# A nanobody at the terminal helices of an arachnid profilin

The target is an arachnid profilin, a small actin-binding protein. The site comprises its N-terminal and C-terminal helices and the chain ends beside them. The binder is a nanobody, numbered sequentially along its chain rather than by an antibody scheme. All structures and changes in binding described here are computational predictions, not experimental observations.

Target sequence: MSWQSYVDNQICPNVQCNLAVIANIQDGAVWAKFEKDDRKINPSEMKTIAETITNNPEKFLETGIIIGGEKYICIQADNQLVRGRRGSSALCIVATNTCLLAAATIDGFPPGQLNNVIEKLGDYLRSNNY

Starting binder: QWQLVESGGGLVQAGGSLRLSCTASGFTVSNYVMAWYRQTAGNEREWVAFITSYGFIFYAKSVKGRFTISRDNAKNTVYLQMNSLKPEDTAVYYCATGPDLPPDVKIDHWGQGTPVTVSS

This is the structural model for those sequences.
């Protein structure tokens, strides 16, 4: 079993996404990912996200969220949850004590379904002290 | 005190189906990871499928799309529905349990195993 199993079994089957990632909350180091439609997750993007969500999540409302080379408008942000939009594409980021979970949808996928999948996975990890 | 009892194994032709059952006693299956492993002679046990306490389900790549794990909390029982069976699925199948330890599990208890033979 691996973090890639979580991306492949819990995220990608339930969300039509063009990126998904599980990373270390401390430094943004990528443990597992899915990339589609020429989206590439940059280590510096993940480090910035990890630092910002931990230290000053309100900054996302000023700067937006840059992930996979694209900028999302931040809709809401706190130390555990960041939601963003880019046109009809949605982004959800959840932080636990140990990891970041993120996915961004293709155009037109329901944001509520994305949020439910990512946030429920975050709840599971937190219930196991992750 | 914790016990896992597998049943439902047997001989089946390739392309056929079997349903394995694992009945637990001493604990509640919905509070732990419930898993199926399998073992061929001379090899280590390999993971097949598991269902977490939250109900998340994982399959090994070799069985994905053919096998289905499910849980019946009223009977304290976990099932493995095995469809489109192949000769390489021949193994002793073990039910197992332990606490969630993302991204993995820690197996604390094993059943006795139920043999499955898939003939061509």

At the outset, the binder's CDR2 spans both helices, its CDR3 meets both chain ends, and its framework residue W47 rests against target M1. Each variant is made from, and compared with, the best design so far, called the parent.

## The CDR2 face and the chain ends

The binder is first altered by Y to H at position 54 and I to V at position 57. Its predicted grip on the target is loosened, and the parent stands. In the parent, Y54 lies against target D123, Y124 and S127, while the backbone of I57 hydrogen-bonds to target Q10. The variant cannot be placed reliably, so its contacts offer no explanation.

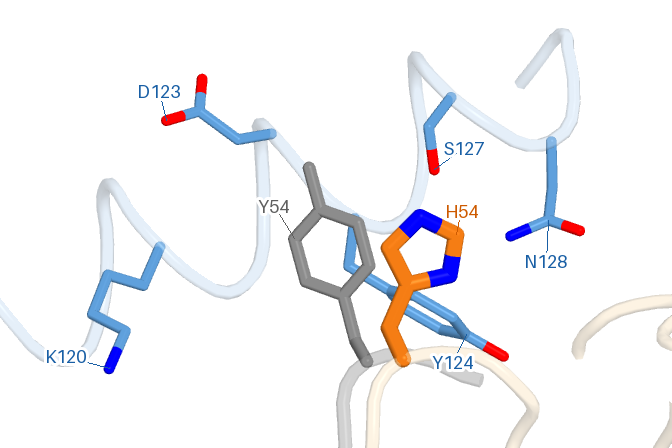
Y to H at position 54 near target D123, Y124 and S127, with the old side chain gray, the new one orange and target residues blue. The close-ups each come from a single predicted structure, whose polar contacts are dashed; the text counts only contacts that most of the models share.

For the binder carrying F to V at position 56 and F to H at position 58, the modelled association is strongly disfavored. The parent's F56 bridges the helices through target Q10, K120, L121 and Y124, and its F58 covers target M1, S5, Y6, N9 and Q10. No dependable pose emerges, plausibly because smaller or more polar side chains cannot replace these broad nonpolar rings.

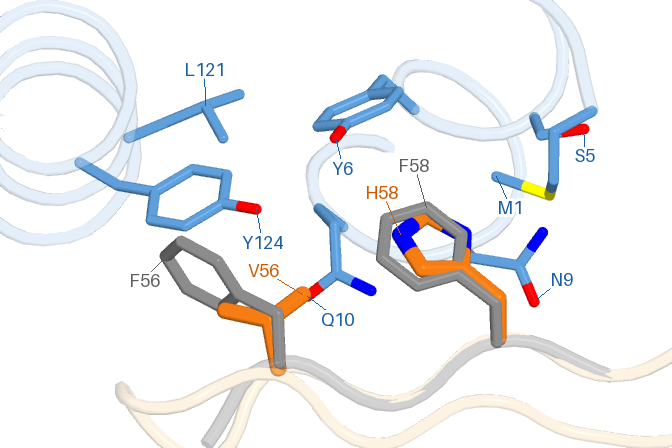
F to V at position 56 and F to H at position 58, laid onto the parent's pose near target Y6, Q10 and Y124.

Mutating F to Y at position 50 and P to Y at position 103 renders the binder far less sticky in the prediction. In the parent, F50 touches target M1, and P103 fits against target S2, W3 and Y6. The variant's placement is uncertain, but added bulk may crowd the target's N terminus.

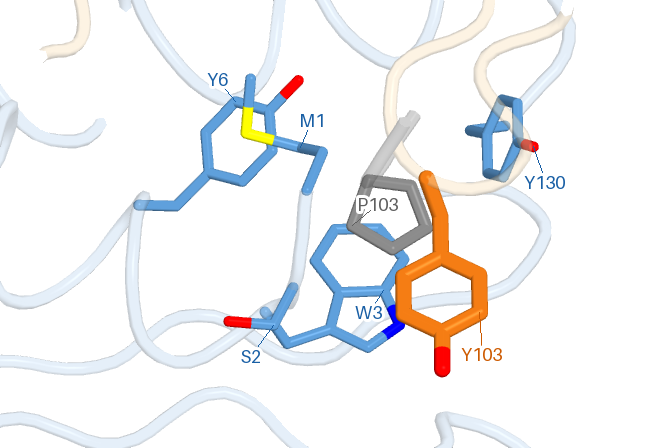
P to Y at position 103, near target S2, W3 and Y6.

The computed effect of D to Y at position 100 with L to I at position 101 is to leave affinity about unchanged, so neither is kept. Binder position 100 gives up its hydrogen bond to target Y124 and all steady contact. However, I101 settles against target Y124, N128 and Y130, where leucine only grazed Y130, and binder Y54 gains a hydrogen bond to target S127. Gains and losses may cancel.

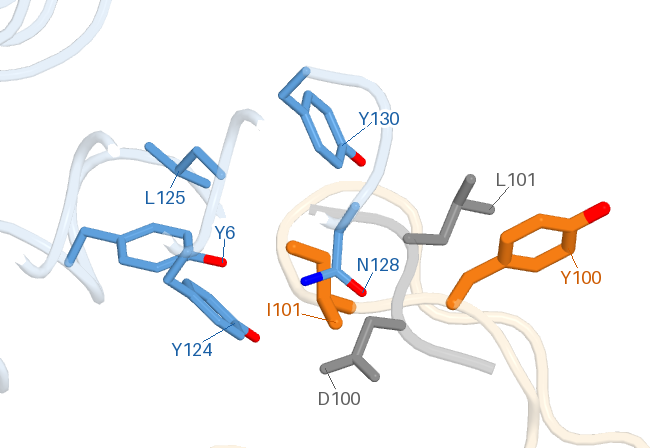
D to Y at position 100 and L to I at position 101, near target Y124, N128 and Y130.

## Around target Y124

For T to L at position 52 and I to L at position 57, the model predicts improved binding, and this variant becomes the parent. Binder position 52 still meets target Y124, and position 57 keeps its backbone hydrogen bond to target Q10. Leucine, larger and less polar than threonine, may cover the tyrosine ring better, although the two mutations are not separated.

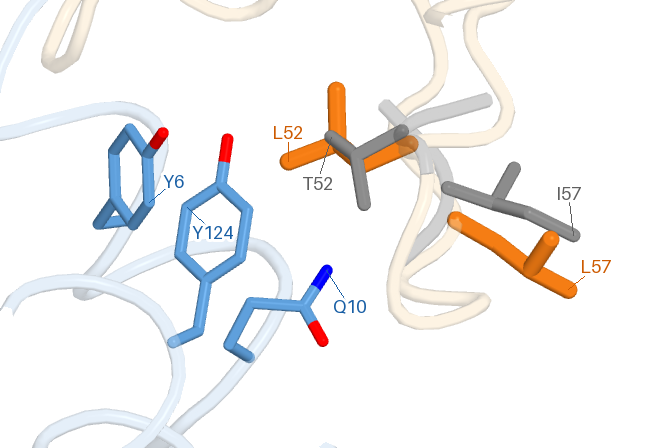
T to L at position 52 and I to L at position 57, near target Y6, Q10 and Y124.

The binder is next altered by L to T at position 52, L to I at position 57 and D to P at position 100. Its modelled grip is greatly loosened, and no reliable pose remains. This is simply the starting binder with P100, which implicates proline in the lost pose. Proline cannot make aspartate's hydrogen bond to target Y124, but losing that bond was tolerated earlier, so distortion of CDR3 is a likelier cause.

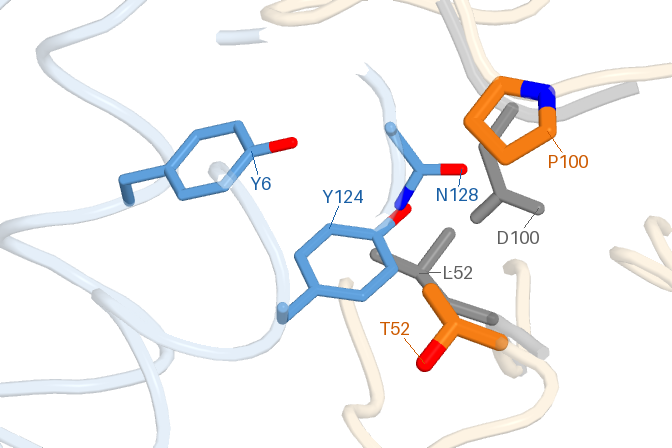
D to P at position 100 and L to T at position 52, near target Y6, Y124 and N128.

With D to Y at position 100 and P to L at position 103, predicted association is strongly disfavored. The parent's contacts here, with target Y124 and with S2, W3 and Y6, give way to an uncertain placement. Since Y100 was tolerated in another background, suspicion falls on the loss of P103, whose compact ring may both fit the surface and shape the loop.

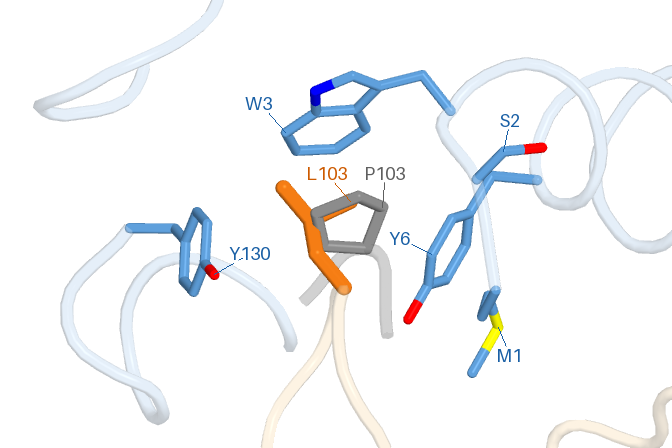
P to L at position 103, near target S2, W3 and Y6.

Mutating Y to A at position 54 makes the binder stickier in the model, and the mutation is carried forward. Alanine retains contact with target Y124 while giving up target D123 and S127. Fewer contacts can thus be better, perhaps because the large ring fitted awkwardly against this polar edge of the helix.

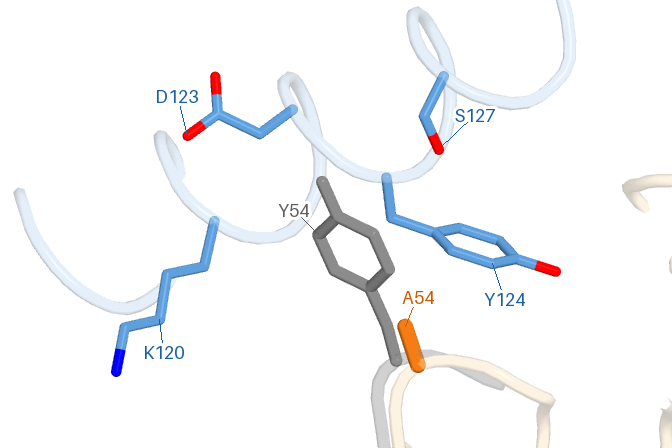
Y to A at position 54, near target D123, Y124 and S127.

## CDR3 and the periphery of the interface

Together, V to A at position 33 and D to L at position 108 raise predicted affinity greatly, giving a new parent. Neither position touches the target steadily, before or after. Elsewhere, binder D104 gains contact with target M1 and a hydrogen bond to its backbone. The effect is presumably indirect, perhaps a resettling of CDR3, and cannot be assigned to either mutation.

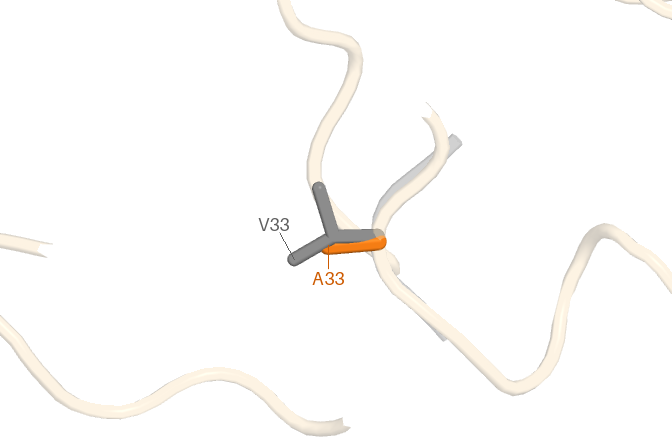
V to A at position 33, with no target residue close enough to be drawn.

For P to R at position 99, D to E at position 100 and L to R at position 101, the prediction is improved binding, and all three pass into the parent. Binder position 99 still lacks steady contact, E100 preserves the hydrogen bond to target Y124, and R101 only brushes target Y130, against which leucine had been resting. Binder P102 and D104 also lose some packing, so the contacts do not explain the gain.

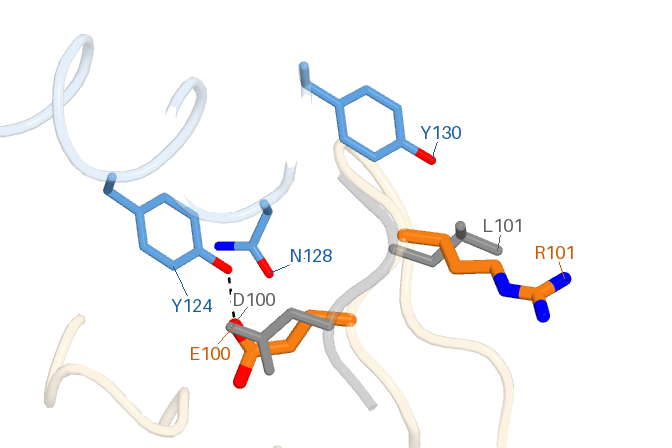
D to E at position 100 and L to R at position 101, near target Y124, N128 and Y130.

The binder is altered by N to T at position 31 and S to T at position 53. Its computed grip stays about as it was, and the parent is retained. Neither position engages the target steadily in either design, consistent with mild substitutions outside the interface.

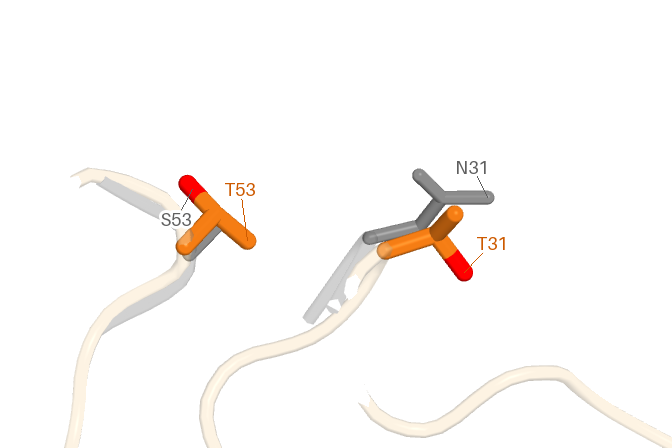
N to T at position 31 and S to T at position 53, with no target residue close enough to be drawn.

## CDR2 across the two helices

For the binder carrying L to T at position 52, A to Y at position 54 and L to I at position 57, modelled association is strongly disfavored. The restored starting residues still meet target Y124 and Q10. Binder P102 gains contact with target W3 and a backbone hydrogen bond to target Y130, while binder D104 loses its bond to target M1. The earlier CDR2 mutations seem to matter through quality of fit, since their partners are unchanged.

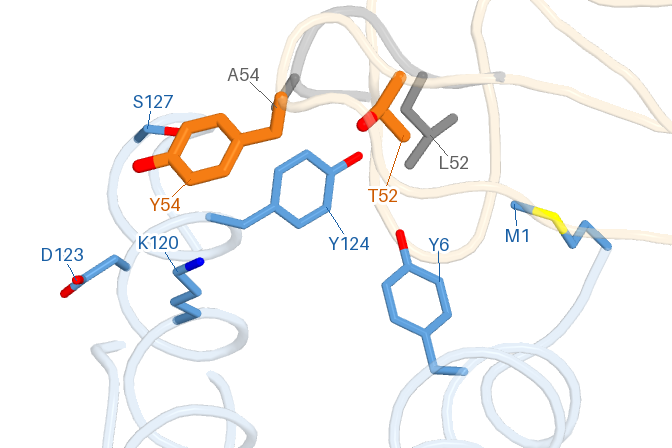
A to Y at position 54 and L to T at position 52, near target D123, Y124 and S127.

Mutating F to M at position 50, F to W at position 58 and Y to N at position 59 leaves the binder far less sticky in the prediction. W58 reaches the same target residues as phenylalanine, but M50 scarcely meets target M1. The backbone hydrogen bond from binder position 59 to target N9 disappears, as does the bond from binder K64 to the backbone of target D8. This edge of the interface appears to loosen, though no single mutation can be blamed.

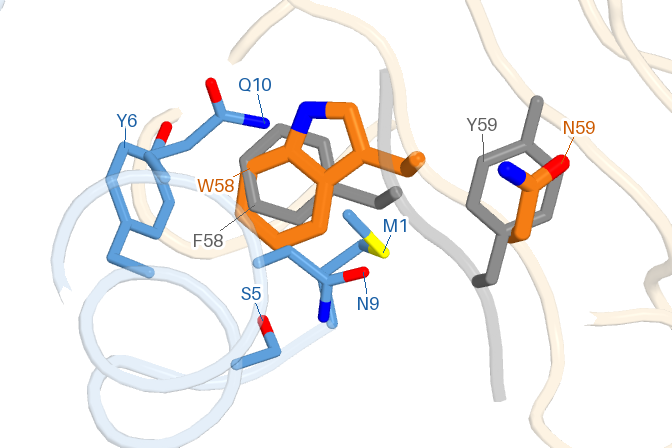
F to W at position 58 and Y to N at position 59, near target Y6, N9 and Q10.

The joint effect of L to H at position 57, F to I at position 58 and P to Y at position 102 is to lower predicted affinity sharply. In the parent, the first two positions engage the target's N-terminal helix, and P102 rests on target L125 and Y130. The variant has no trustworthy pose, and losing either the aromatic ring or the proline could account for that.

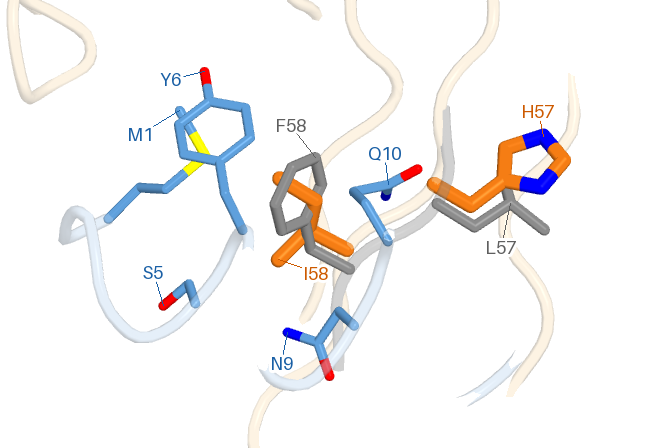
F to I at position 58 and L to H at position 57, near target Y6, N9 and Q10.

For F to I at position 50, L to V at position 57 and Y to F at position 59, the model gives essentially unaltered binding, and the parent stays. I50 still contacts target M1, and V57 and F59 keep their hydrogen bonds to target Q10 and N9, although binder F56 loses target K120. Those bonds use the binder's backbone, which probably explains why similar side chains can substitute.

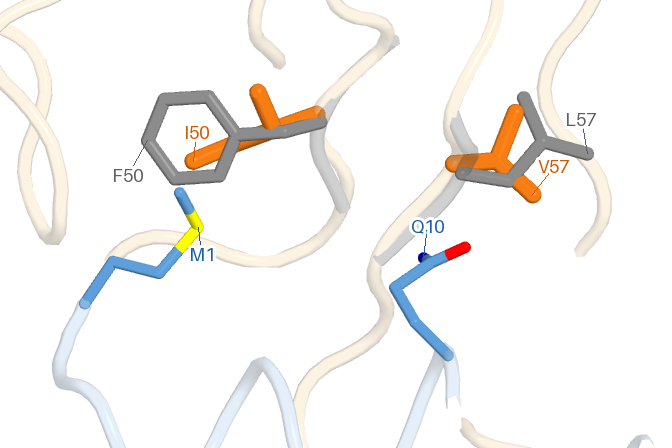
L to V at position 57 and F to I at position 50, near target M1 and Q10.

The binder is altered by F to D at position 58 alone. Its predicted grip is greatly loosened, and it can no longer be placed with confidence. A short, charged side chain is costly to bury and is unlikely to replace a ring spread over target M1, S5, Y6, N9 and Q10. This variant isolates the importance of binder position 58.

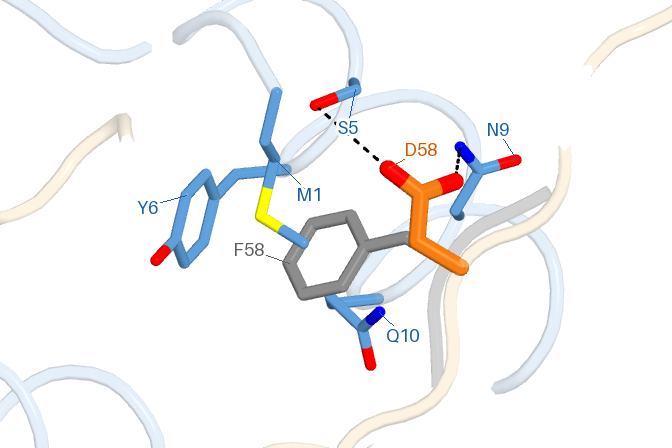
F to D at position 58, near target M1, S5, Y6, N9 and Q10.

## The end of the C-terminal helix

With P to D at position 102 and D to T at position 104, computed association is disfavored relative to the parent. Binder D102 keeps proline's contacts and adds hydrogen bonds to target Y6, Y124 and N128, and binder E100 also bonds to N128. T104, however, loses the bond to the backbone of target M1. The new bonds may not repay that loss together with the cost of stripping water from a carboxylate.

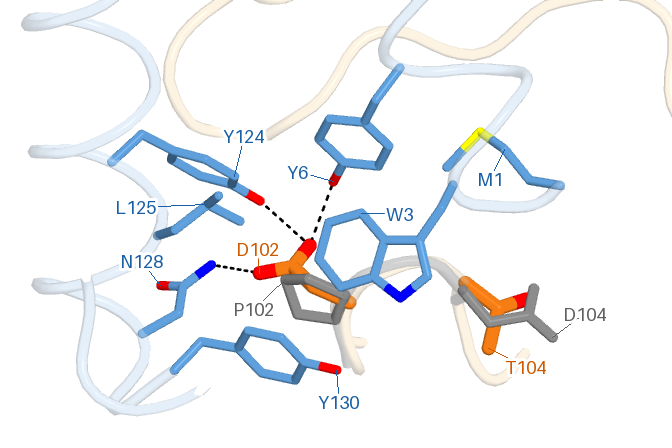
P to D at position 102 and D to T at position 104, near target M1, Y6, Y124 and N128.

Mutating L to T at position 52 and R to L at position 101 renders the binder far less sticky in the model. Position 52 still touches target Y124, and position 101 still skims target Y130. Binder E100 and D104 lose their hydrogen bonds to target Y124 and M1, although the backbone of binder P102 gains one to target Y130. Every return to T52 accompanies a large loss, which suggests that leucine matters, but that mutation is never made alone.

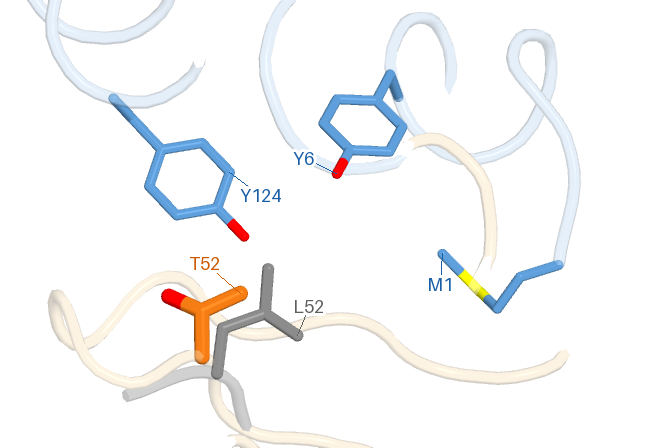
L to T at position 52, near target M1, Y6 and Y124.

## The interface as a whole

The best design carries A33, L52, A54, L57, R99, E100, R101 and L108. It is predicted to bind far better than the starting binder, and its interface is modelled with confidence.

Final binder: QWQLVESGGGLVQAGGSLRLSCTASGFTVSNYAMAWYRQTAGNEREWVAFILSAGFLFYAKSVKGRFTISRDNAKNTVYLQMNSLKPEDTAVYYCATGRERPPDVKILHWGQGTPVTVSS

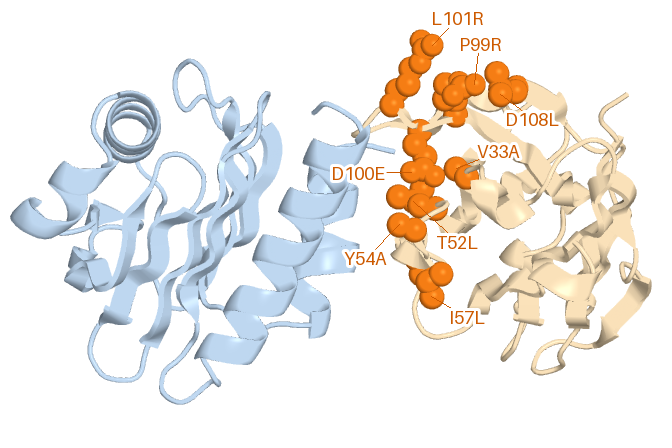
The final complex, with the target pale blue, the binder pale orange and side chains that differ from the start as orange spheres.

The predictions favor a binder that lays a nonpolar CDR2 across both helices. Phenylalanine at position 58 has the clearest support, with F56 beside it bridging to the C-terminal helix. Against target Y124, they favor leucine at position 52, a small residue at 54 and an acidic hydrogen-bonding partner at 100, though that bond appears replaceable. Binder positions 57 and 59 bond through their backbones and accept similar hydrophobic or aromatic side chains, as does position 50, which joins W47 against target M1.

In CDR3, the predictions favor compact prolines at 102 and 103 against the target's chain ends and aspartate at 104 to reach the backbone of target M1, although this evidence comes from combined mutations. Away from the contact surface, they favor the binder's A33 and L108 as a pair. They disfavor aspartate at 58, proline at 100, and variants with bulky replacements for either interface proline or threonine at 52. Additional contacts or hydrogen bonds do not by themselves improve predicted binding to this surface.